Mutating a minibinder against ribosomal protein uL16

Target, large ribosomal subunit protein uL16: MLLQPKRTKFRKMHKGRNRGTKVNDNISFGQFALKAISRGRLKSCQIEAARRAISRAIKRQGKIWIRVFPDKPITKKPLEVRMGKGKGNVEYWVALIQPGKILYEINGVPKELAYNAFKLGASKLPVKTTLIGR

Starting binder, 71 residues: DEEDEDDVKRLVRQIRRIRRYIRERLAEDPGASDEEILREARARFGKEFRRYYPEESYERLLRRLIRELRQ

In silico complex, binder last:
């Protein structure tokens, strides 16, 4: 008889830590970027909202790059077992963010406009951010 | 280009398609190598993602998805 749930608690303890270290990430395509300085998760809707805010603030004068992928699906508990599919229904998608990750880049706008655009975009995000430029 | 909500929702749909492809591919051949699946996915979906993302980030995404779904 197995008296102990072998390794289950250890596995969770090892997996439960969000041990992502700081990320050395730099501007690759634009002249200004929005960089995360805190840790968190960005839902795809938050990524979309920030992109829209930035795009509207720069009035489509420049180009925007998104440097984060909402590639991790978050599922709600599906009630379906094996009948008819639906296993693992995705409710929303997130990007896992570590401090130092570049979130957005823009090009083709003056610095003052970029600052205001990123300020509005950052207000849609659940992580602390800073503007960087080159 | 278009800067609407549709663009971001389109991106999420493409990620869903990629995950489905990888999942089905691994189900068909659990022994397929990560590099083989990466090459296939890049050929199948590569141009659609380059519109918004640097090339290096796109390839890193694919490797992460393969590893995640193989687990």
């Amino acid at each position: 008889m197995l008296l102990q749930p072998k390794r289950t608690k250890f596995r969770k303890m090892h997996k439960g830590r969000n041990r992502g270290t700081k990320v050395n990430d730099n501007i690759s395509f634009g002249q200004f970027a929005l960089k995360a300085i805190s840790r968190g998760r960005l839902k795809s809707c938050q990524i979309e909202a920030a992109r829209r805010a930035i795009s509207r603030a720069i009035k489509r004068q420049g180009k925007i790059w998104i440097r984060v992928f909402p590639d991790k699906p978050i599922t709600k508990k599906p009630l379906e077992v094996r009948m008819g599919k639906g296993k693992g229904n995705v409710e929303y998608w997130v990007a896992l963010i570590q401090p130092g990750k570049i979130l957005y880049e823009i090009n083709g706008v003056p610095k003052e406009l970029a600052y205001n655009a990123f300020k509005l975009g950052a207000s849609k995000l659940p992580v602390k951010t800073t503007l960087i430029g080159r | 280009d278009e800067e609407d909500e549709d663009d971001v929702k389109r991106l999420v749909r493409q990620i869903r398609r990629i995950r489905r492809y990888i999942r089905e591919r691994l189900a068909e051949d659990p022994g397929a190598s990560d590099e083989e699946i990466l090459r296939e996915a890049r050929a199948r979906f590569g141009k659609e993602f380059r519109r918004y993302y640097p090339e290096e980030s796109y390839e890193r995404l694919l490797r992460r998805l393969i590893r995640e779904l193989r687990q």

The site centred on the target's Phe69, Pro70, Asp71 and Trp93, a largely nonpolar patch with one acidic side chain. The binder's first helix lay across it through Val12, Ile15, Arg16 and Arg19. Phe49 in its second helix and Tyr53 in the following loop met target Phe69, while its third helix brought Leu61, Arg64 and Leu65 to target Asp71. Near the binder's N-terminus, Glu5 and Val8 reached a target helix bearing Glu48 and Arg52.

All structures, and all judgments of whether a mutation strengthened, weakened or preserved binding, were computed rather than measured. Each candidate was made from the baseline, the best design up to that point, and compared with it.

1. V12L, F49W and S57F together had a negative predicted effect. In the baseline, Val12 sat against target Pro70 and Trp93, Phe49 against target Phe69, and Ser57 only grazed target Arg67 and Phe69. All three side chains grew, so crowding was a possible cause, but the candidate could not be placed reliably on the target and no single mutation could be blamed.

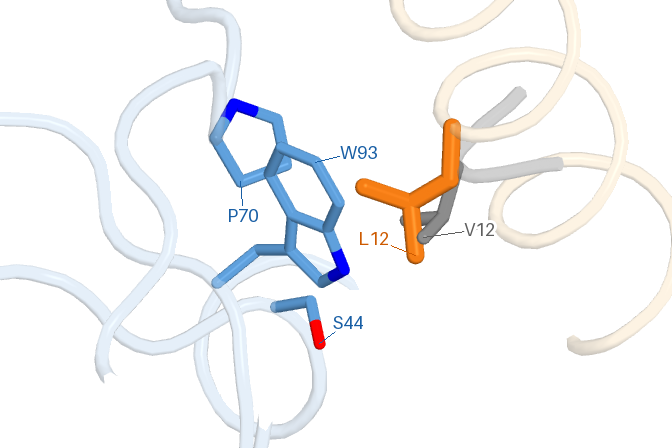
V12L near target Ser44, Pro70 and Trp93, with the old side chain gray, the new one orange and target residues blue. Here and below, any dashes link polar atoms that lie close in one sampled model; some don't hold up in repeat predictions, and the text doesn't count them.

2. For E5R, K9A and R16M, the predicted effect was negative. Binder Glu5 had formed a salt bridge with target Arg52, Arg16 had rested on target Trp93, and Lys9 had no lasting contact. Losing either interaction might have mattered, though no dependable model of the complex emerged to show it.

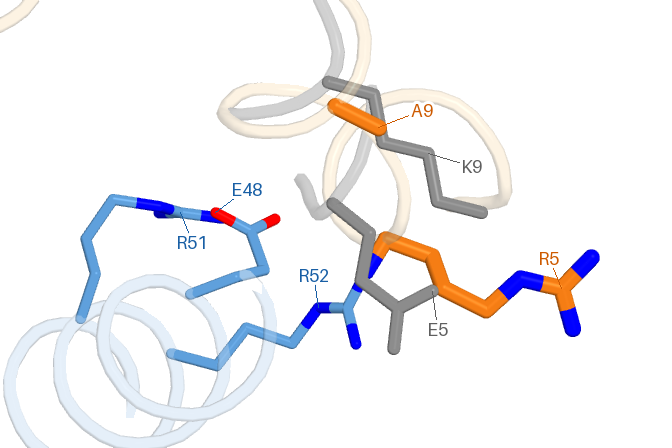
E5R and K9A, with target Glu48, Arg51 and Arg52.

3. Combining E5N, P54A and L61S gave a negative predicted effect and left the binding geometry uncertain. The mutations removed the charge paired with target Arg52, the proline ring against target Phe29, and the leucine against target Phe69 and Asp71. Less nonpolar burial was a plausible cost.

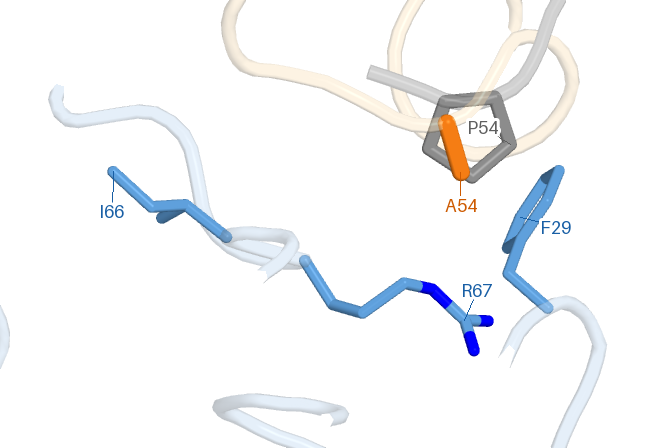
P54A, with target Phe29, Ile66 and Arg67.

4. R19V alone was negative in its predicted effect. Arg19, in the binder's first helix, had hydrogen-bonded to the backbone of target Asp71 while lying along target Pro73 and Trp93. Valine offers neither that reach nor a side-chain donor, which probably explained the loss, although its own placement was unresolved.

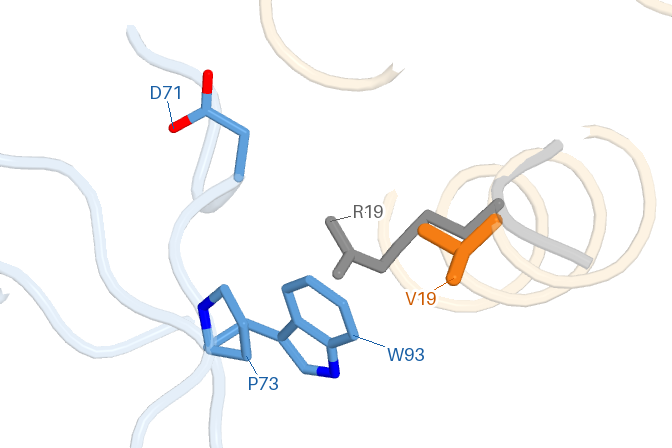
R19V, with target Asp71, Pro73 and Trp93.

5. Y53Q with R60E had a positive predicted effect. In the binder's loop, Tyr53 had touched target Ile66 and Phe69 and hydrogen-bonded to the backbone of target Val68. Gln53 kept the Phe69 contact and bonded to the Ile66 backbone instead, while binder Asp7 gained contact with target Arg51. Position 60 had no stable target contact before or after. A flexible amide may have suited the exposed backbone, but the two mutations were not separated. Both entered the baseline.

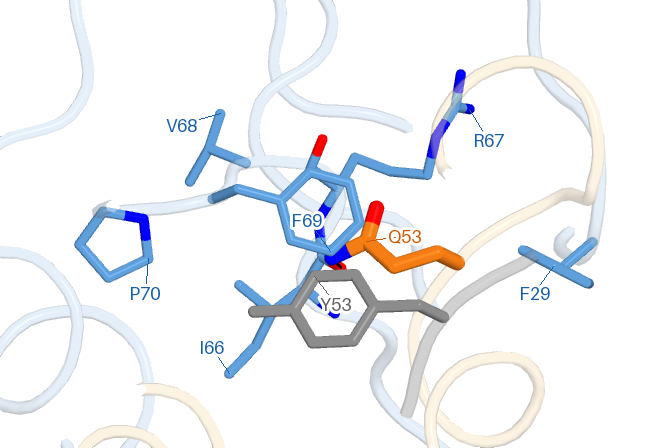
Y53Q, with target Phe29 and the stretch from Ile66 to Pro70.

6. The predicted effect of E56K and E68F was strongly negative. Neither glutamate, both in the binder's third helix, had held a steady contact with the target, and the candidate had no trustworthy bound arrangement. The contacts did not explain the result.

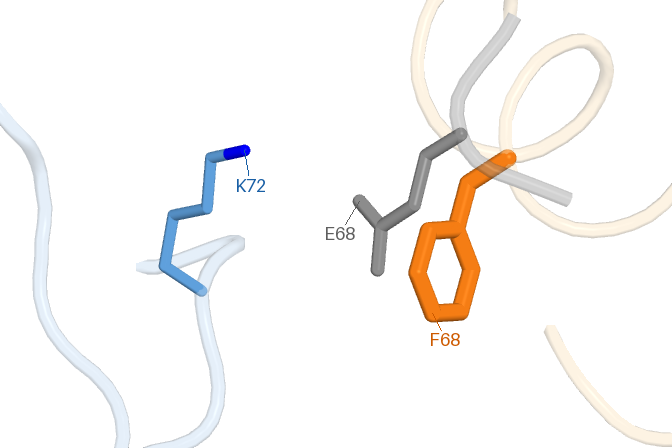
E68F, with target Lys72.

7. L11V produced a negative predicted effect. Leu11, in the binder's first helix, had leaned on target Phe69. In this baseline the shorter valine may have left that ring less well covered, but the complex was too uncertain to confirm this.

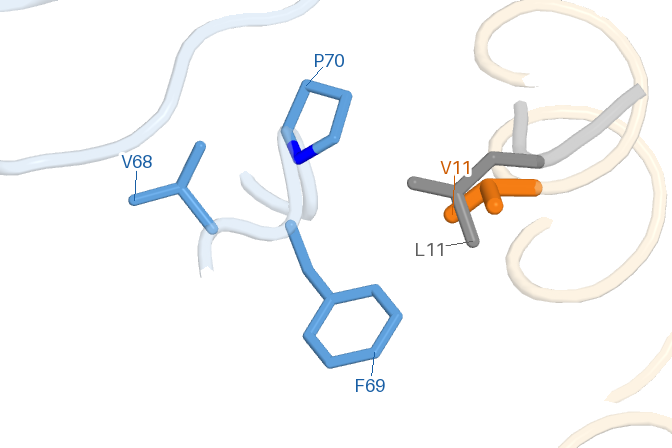
L11V, with target Val68, Phe69 and Pro70.

8. With L61R, the predicted effect was strongly negative. Binder Leu61 had lain against target Phe69 and Asp71. Arginine could in principle pair with the aspartate, yet no reliable binding mode was found. The position probably needed a nonpolar side chain beside the aromatic ring, where burying a charge would be costly.

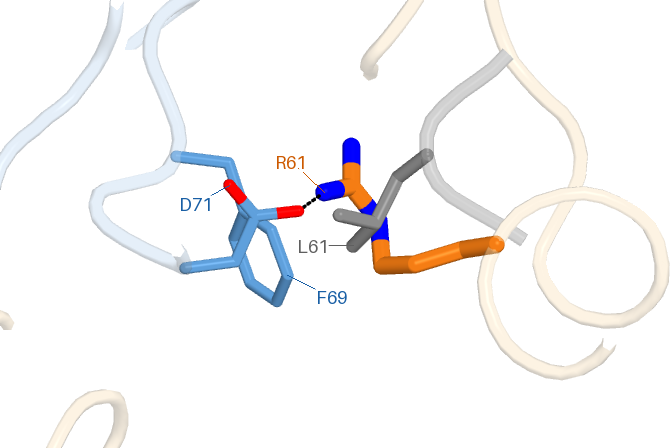
L61R, with target Phe69 and Asp71.

9. E68F on its own had a negative predicted effect. Binder Glu68 had no persistent target contact and the new complex was poorly defined, so the cause remained unclear. The loss was smaller than in candidate 6, suggesting that E56K had added to the damage there.

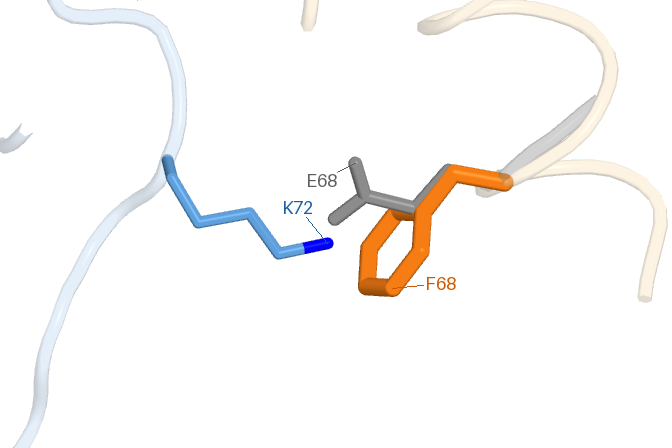
E68F near target Lys72, with the variant laid onto the earlier design's pose.

10. D7Y, V8M and S57L gave a strongly positive predicted effect. In the binder's first helix, Tyr7 gave up the aspartate's salt bridge to target Arg51 and settled against target Ile66. Met8 retained valine's contacts with target Ser44, Ile47 and Glu48, extended to Ile66 and Pro70, and hydrogen-bonded through its backbone to Glu48. In the third helix, where serine had hardly reached the target, Leu57 fitted against target Phe29, Arg67 and Phe69.

Binder Val12 also gained contact with target Pro70, and binder Tyr52 lay against target Arg51 and hydrogen-bonded to it. Fuller coverage of nonpolar surface was the likely benefit, though no mutation could be credited individually. All three were carried forward.

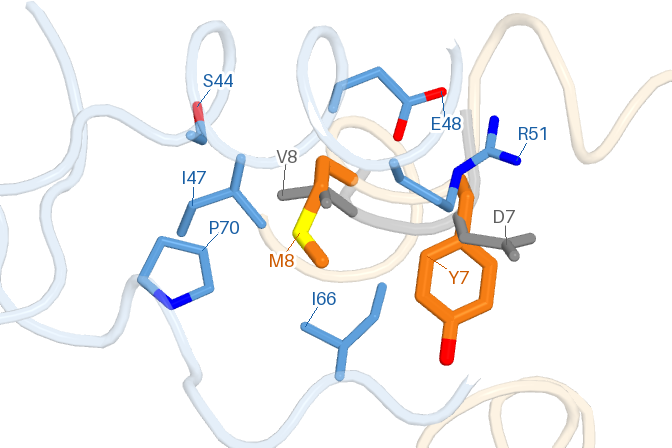
V8M and D7Y, with target Ser44, Ile47, Glu48, Arg51, Ile66 and Pro70.

11. L11V, made on this new baseline, had a positive predicted effect and was kept. Binder Leu11 had contacted target Phe69, whereas Val11 contacted target Pro70, and binder Tyr7 gained contact with target Arg51. The same mutation had been unfavorable in candidate 7. The bulkier residues now at binder positions 7 and 8 may have changed how the helix sat, making a smaller neighbor the better fit.

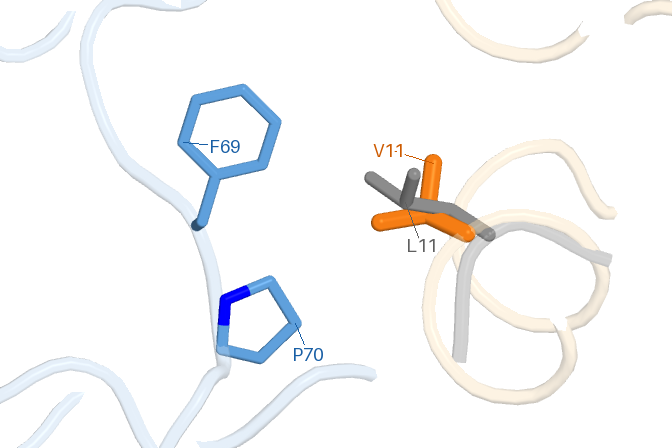
L11V, with target Phe69 and Pro70.

12. E5R, K9A and R16K were neutral in predicted effect, and the baseline stood. Binder Glu5 had made a backbone hydrogen bond to target Arg52, while Arg5 only brushed target Glu48 and Arg51. Lys16 preserved the contact with target Trp93, and position 9 stayed out of the interface. Binder Tyr7 lost target Arg51, but a like-charge approach between binder Glu68 and target Asp71 also disappeared.

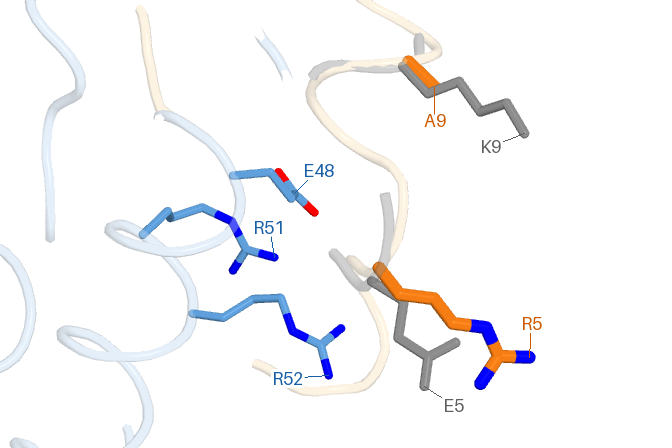
E5R and K9A, with target Glu48, Arg51 and Arg52.

13. Taken alone, E5R had a neutral predicted effect and was not adopted. Arg5 lost the backbone hydrogen bond and merely skimmed target Glu48 and Arg52, and binder Tyr7 again parted from target Arg51. Neither lost interaction appeared essential.

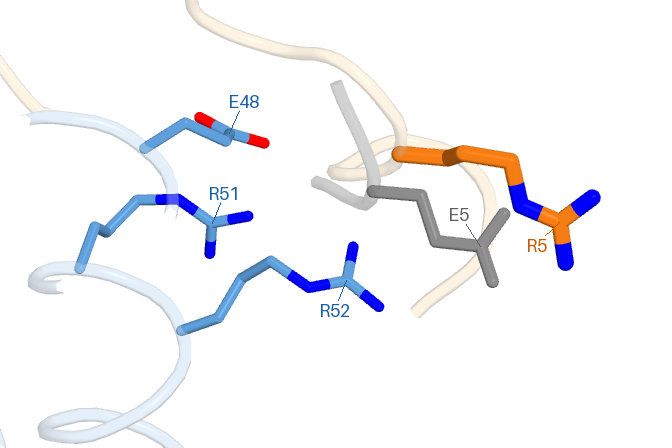
E5R, with target Glu48, Arg51 and Arg52.

14. Pairing E5R with R16K left predicted binding about the same, so neither was retained. Binder Arg5 and Tyr7 behaved as in candidate 13. Lys16 lay on target Trp93 as arginine had, probably because both offer a long aliphatic stem and a positive charge to the indole ring.

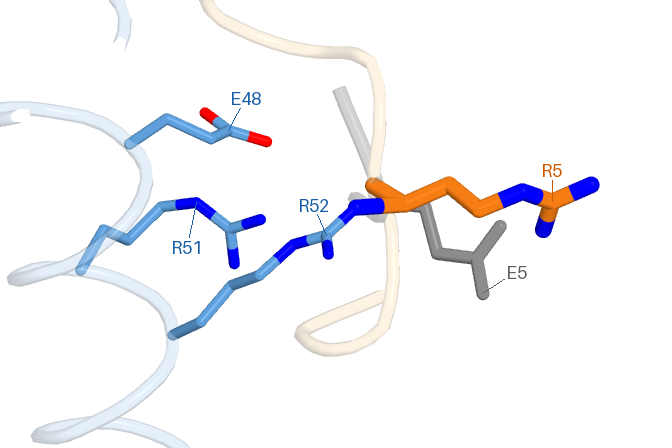
E5R, with target Glu48, Arg51 and Arg52.

15. D6Y, V11F and L61A had a strongly negative predicted effect. Binder Tyr6 lost the aspartate's backbone hydrogen bond to target Glu48, along with its like-charge approach. Phe11 touched target Phe69 as well as Pro70, and Ala61 kept target Phe69 but lost Asp71. Although binder Tyr58 gained target Phe69, Tyr7 left target Arg51 and Ile66, and Ile15 left target Pro70, suggesting that the first helix had been unseated.

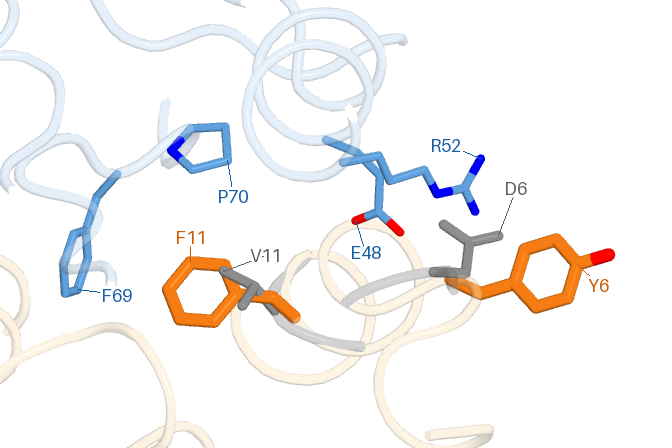
V11F and D6Y, with target Glu48, Arg52, Phe69 and Pro70.

16. For V11F alone, the predicted effect was strongly negative. The new ring added target Phe69 to valine's contact with Pro70, but binder Ile15 lost both of those residues and binder Tyr7 lost target Arg51. Phenylalanine seemed to make its own contacts by displacing its neighbors, and could have accounted for much of the loss in candidate 15.

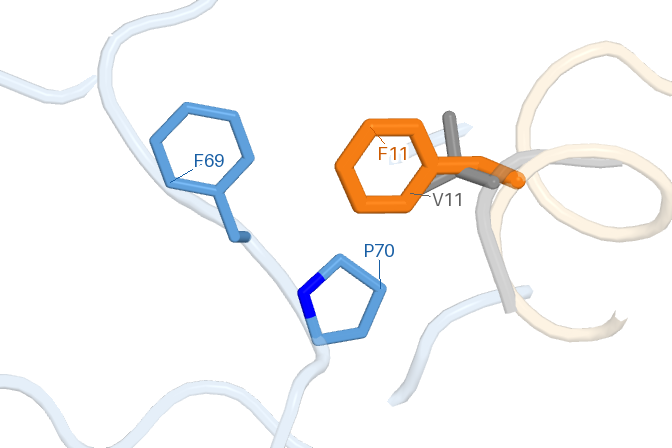
V11F, with target Phe69 and Pro70.

17. K9A and R16K made no appreciable predicted difference and were not kept. Binder position 9 had no regular partner on the target with either side chain, and Lys16 again took over arginine's contact with target Trp93.

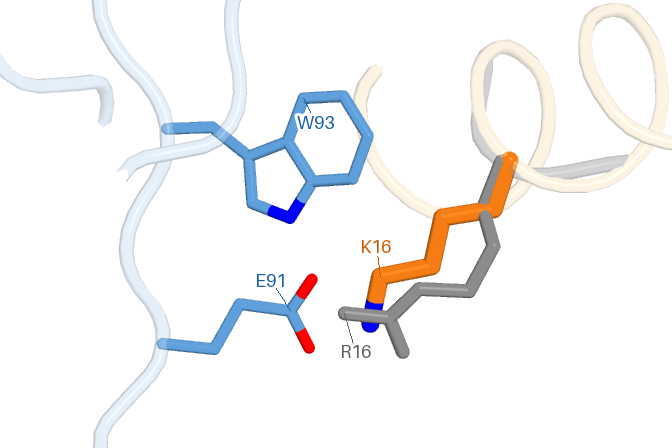
R16K, with target Glu91 and Trp93.

18. The predicted effect of D4R, E5R and R16K was neutral, leaving the baseline unchanged. Binder Arg4 lost the backbone hydrogen bond that Asp4 had made to target Arg51. Arg5 maintained the one to target Arg52, and Lys16 stayed on target Trp93. These two loop positions had bonded through their main chain, which may explain why they tolerated charge reversal.

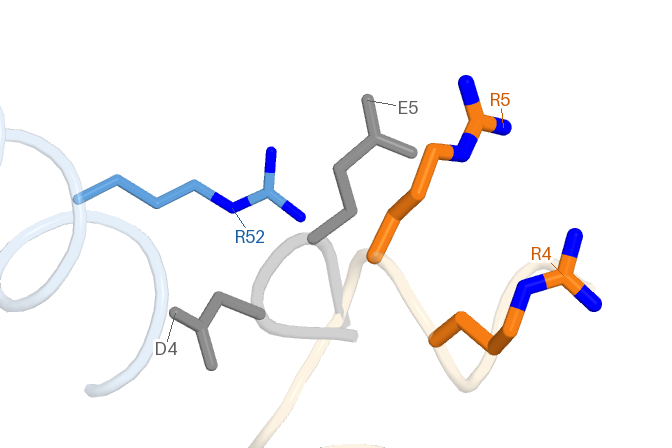
D4R and E5R near target Arg52, with the old binder laid onto the new pose.

19. E5R with R10E came out neutral in predicted effect and was not carried forward. The backbone hydrogen bond from binder position 5 moved from target Arg52 to Arg51, apparently an even exchange. Position 10 had no sustained target contact with either charge.

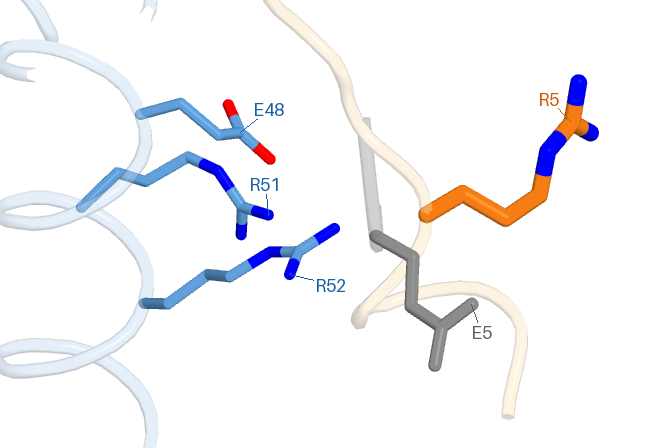
E5R, with target Glu48, Arg51 and Arg52.

The best design was candidate 11, which carried D7Y, V8M, L11V, Y53Q, S57L and R60E. Relative to the start, their combined predicted effect was strongly positive, and the interface was modelled with confidence.

Final binder: DEEDEDYMKRVVRQIRRIRRYIRERLAEDPGASDEEILREARARFGKEFRRYQPEELYEELLRRLIRELRQ

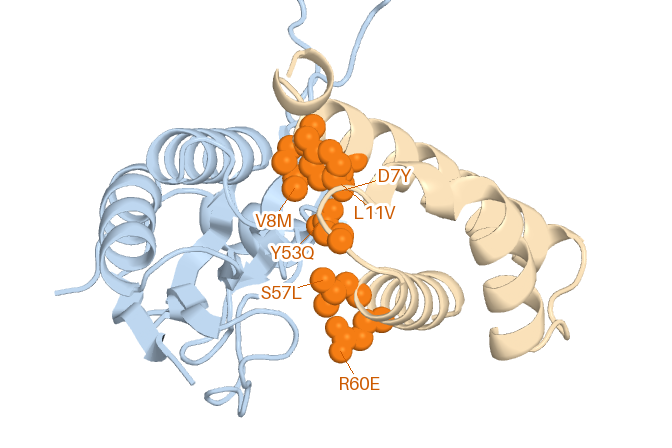
The whole final complex, with the target pale blue, the binder pale orange and side chains that differ from the start as orange spheres.

Overall, the predictions favored close nonpolar coverage of target Ile66, Phe69, Pro70 and Trp93. The binder's first helix supplied this through aromatic Tyr7, long and flexible Met8, compact Val11 and Val12, and Ile15. Binder Phe49, Leu57 and Leu61 surrounded target Phe69, with Leu57 also reaching target Phe29. The benefit at positions 7, 8 and 57 was established only as a group.

Around this core, the favored design placed polar groups where they had partners. Binder Arg19 bonded to the backbone of target Asp71, Gln53 to target backbone (at Val68 in the final model), and Tyr52 to target Arg51. Binder Arg64 and Glu68 formed salt bridges with target Asp71 and Lys72, respectively. Position 16 accepted arginine or lysine against target Trp93, and in the improved binder, positions 4, 5, 9 and 10 tolerated the substitutions tried.

The predictions disfavored phenylalanine at binder positions 11 and 68, arginine in place of Leu61, and shortening Arg19 to valine. Smaller residues at 61 also appeared only in losing combinations. The preferred size at position 11 depended on the rest of the interface, since valine outperformed leucine only after positions 7, 8 and 57 had grown.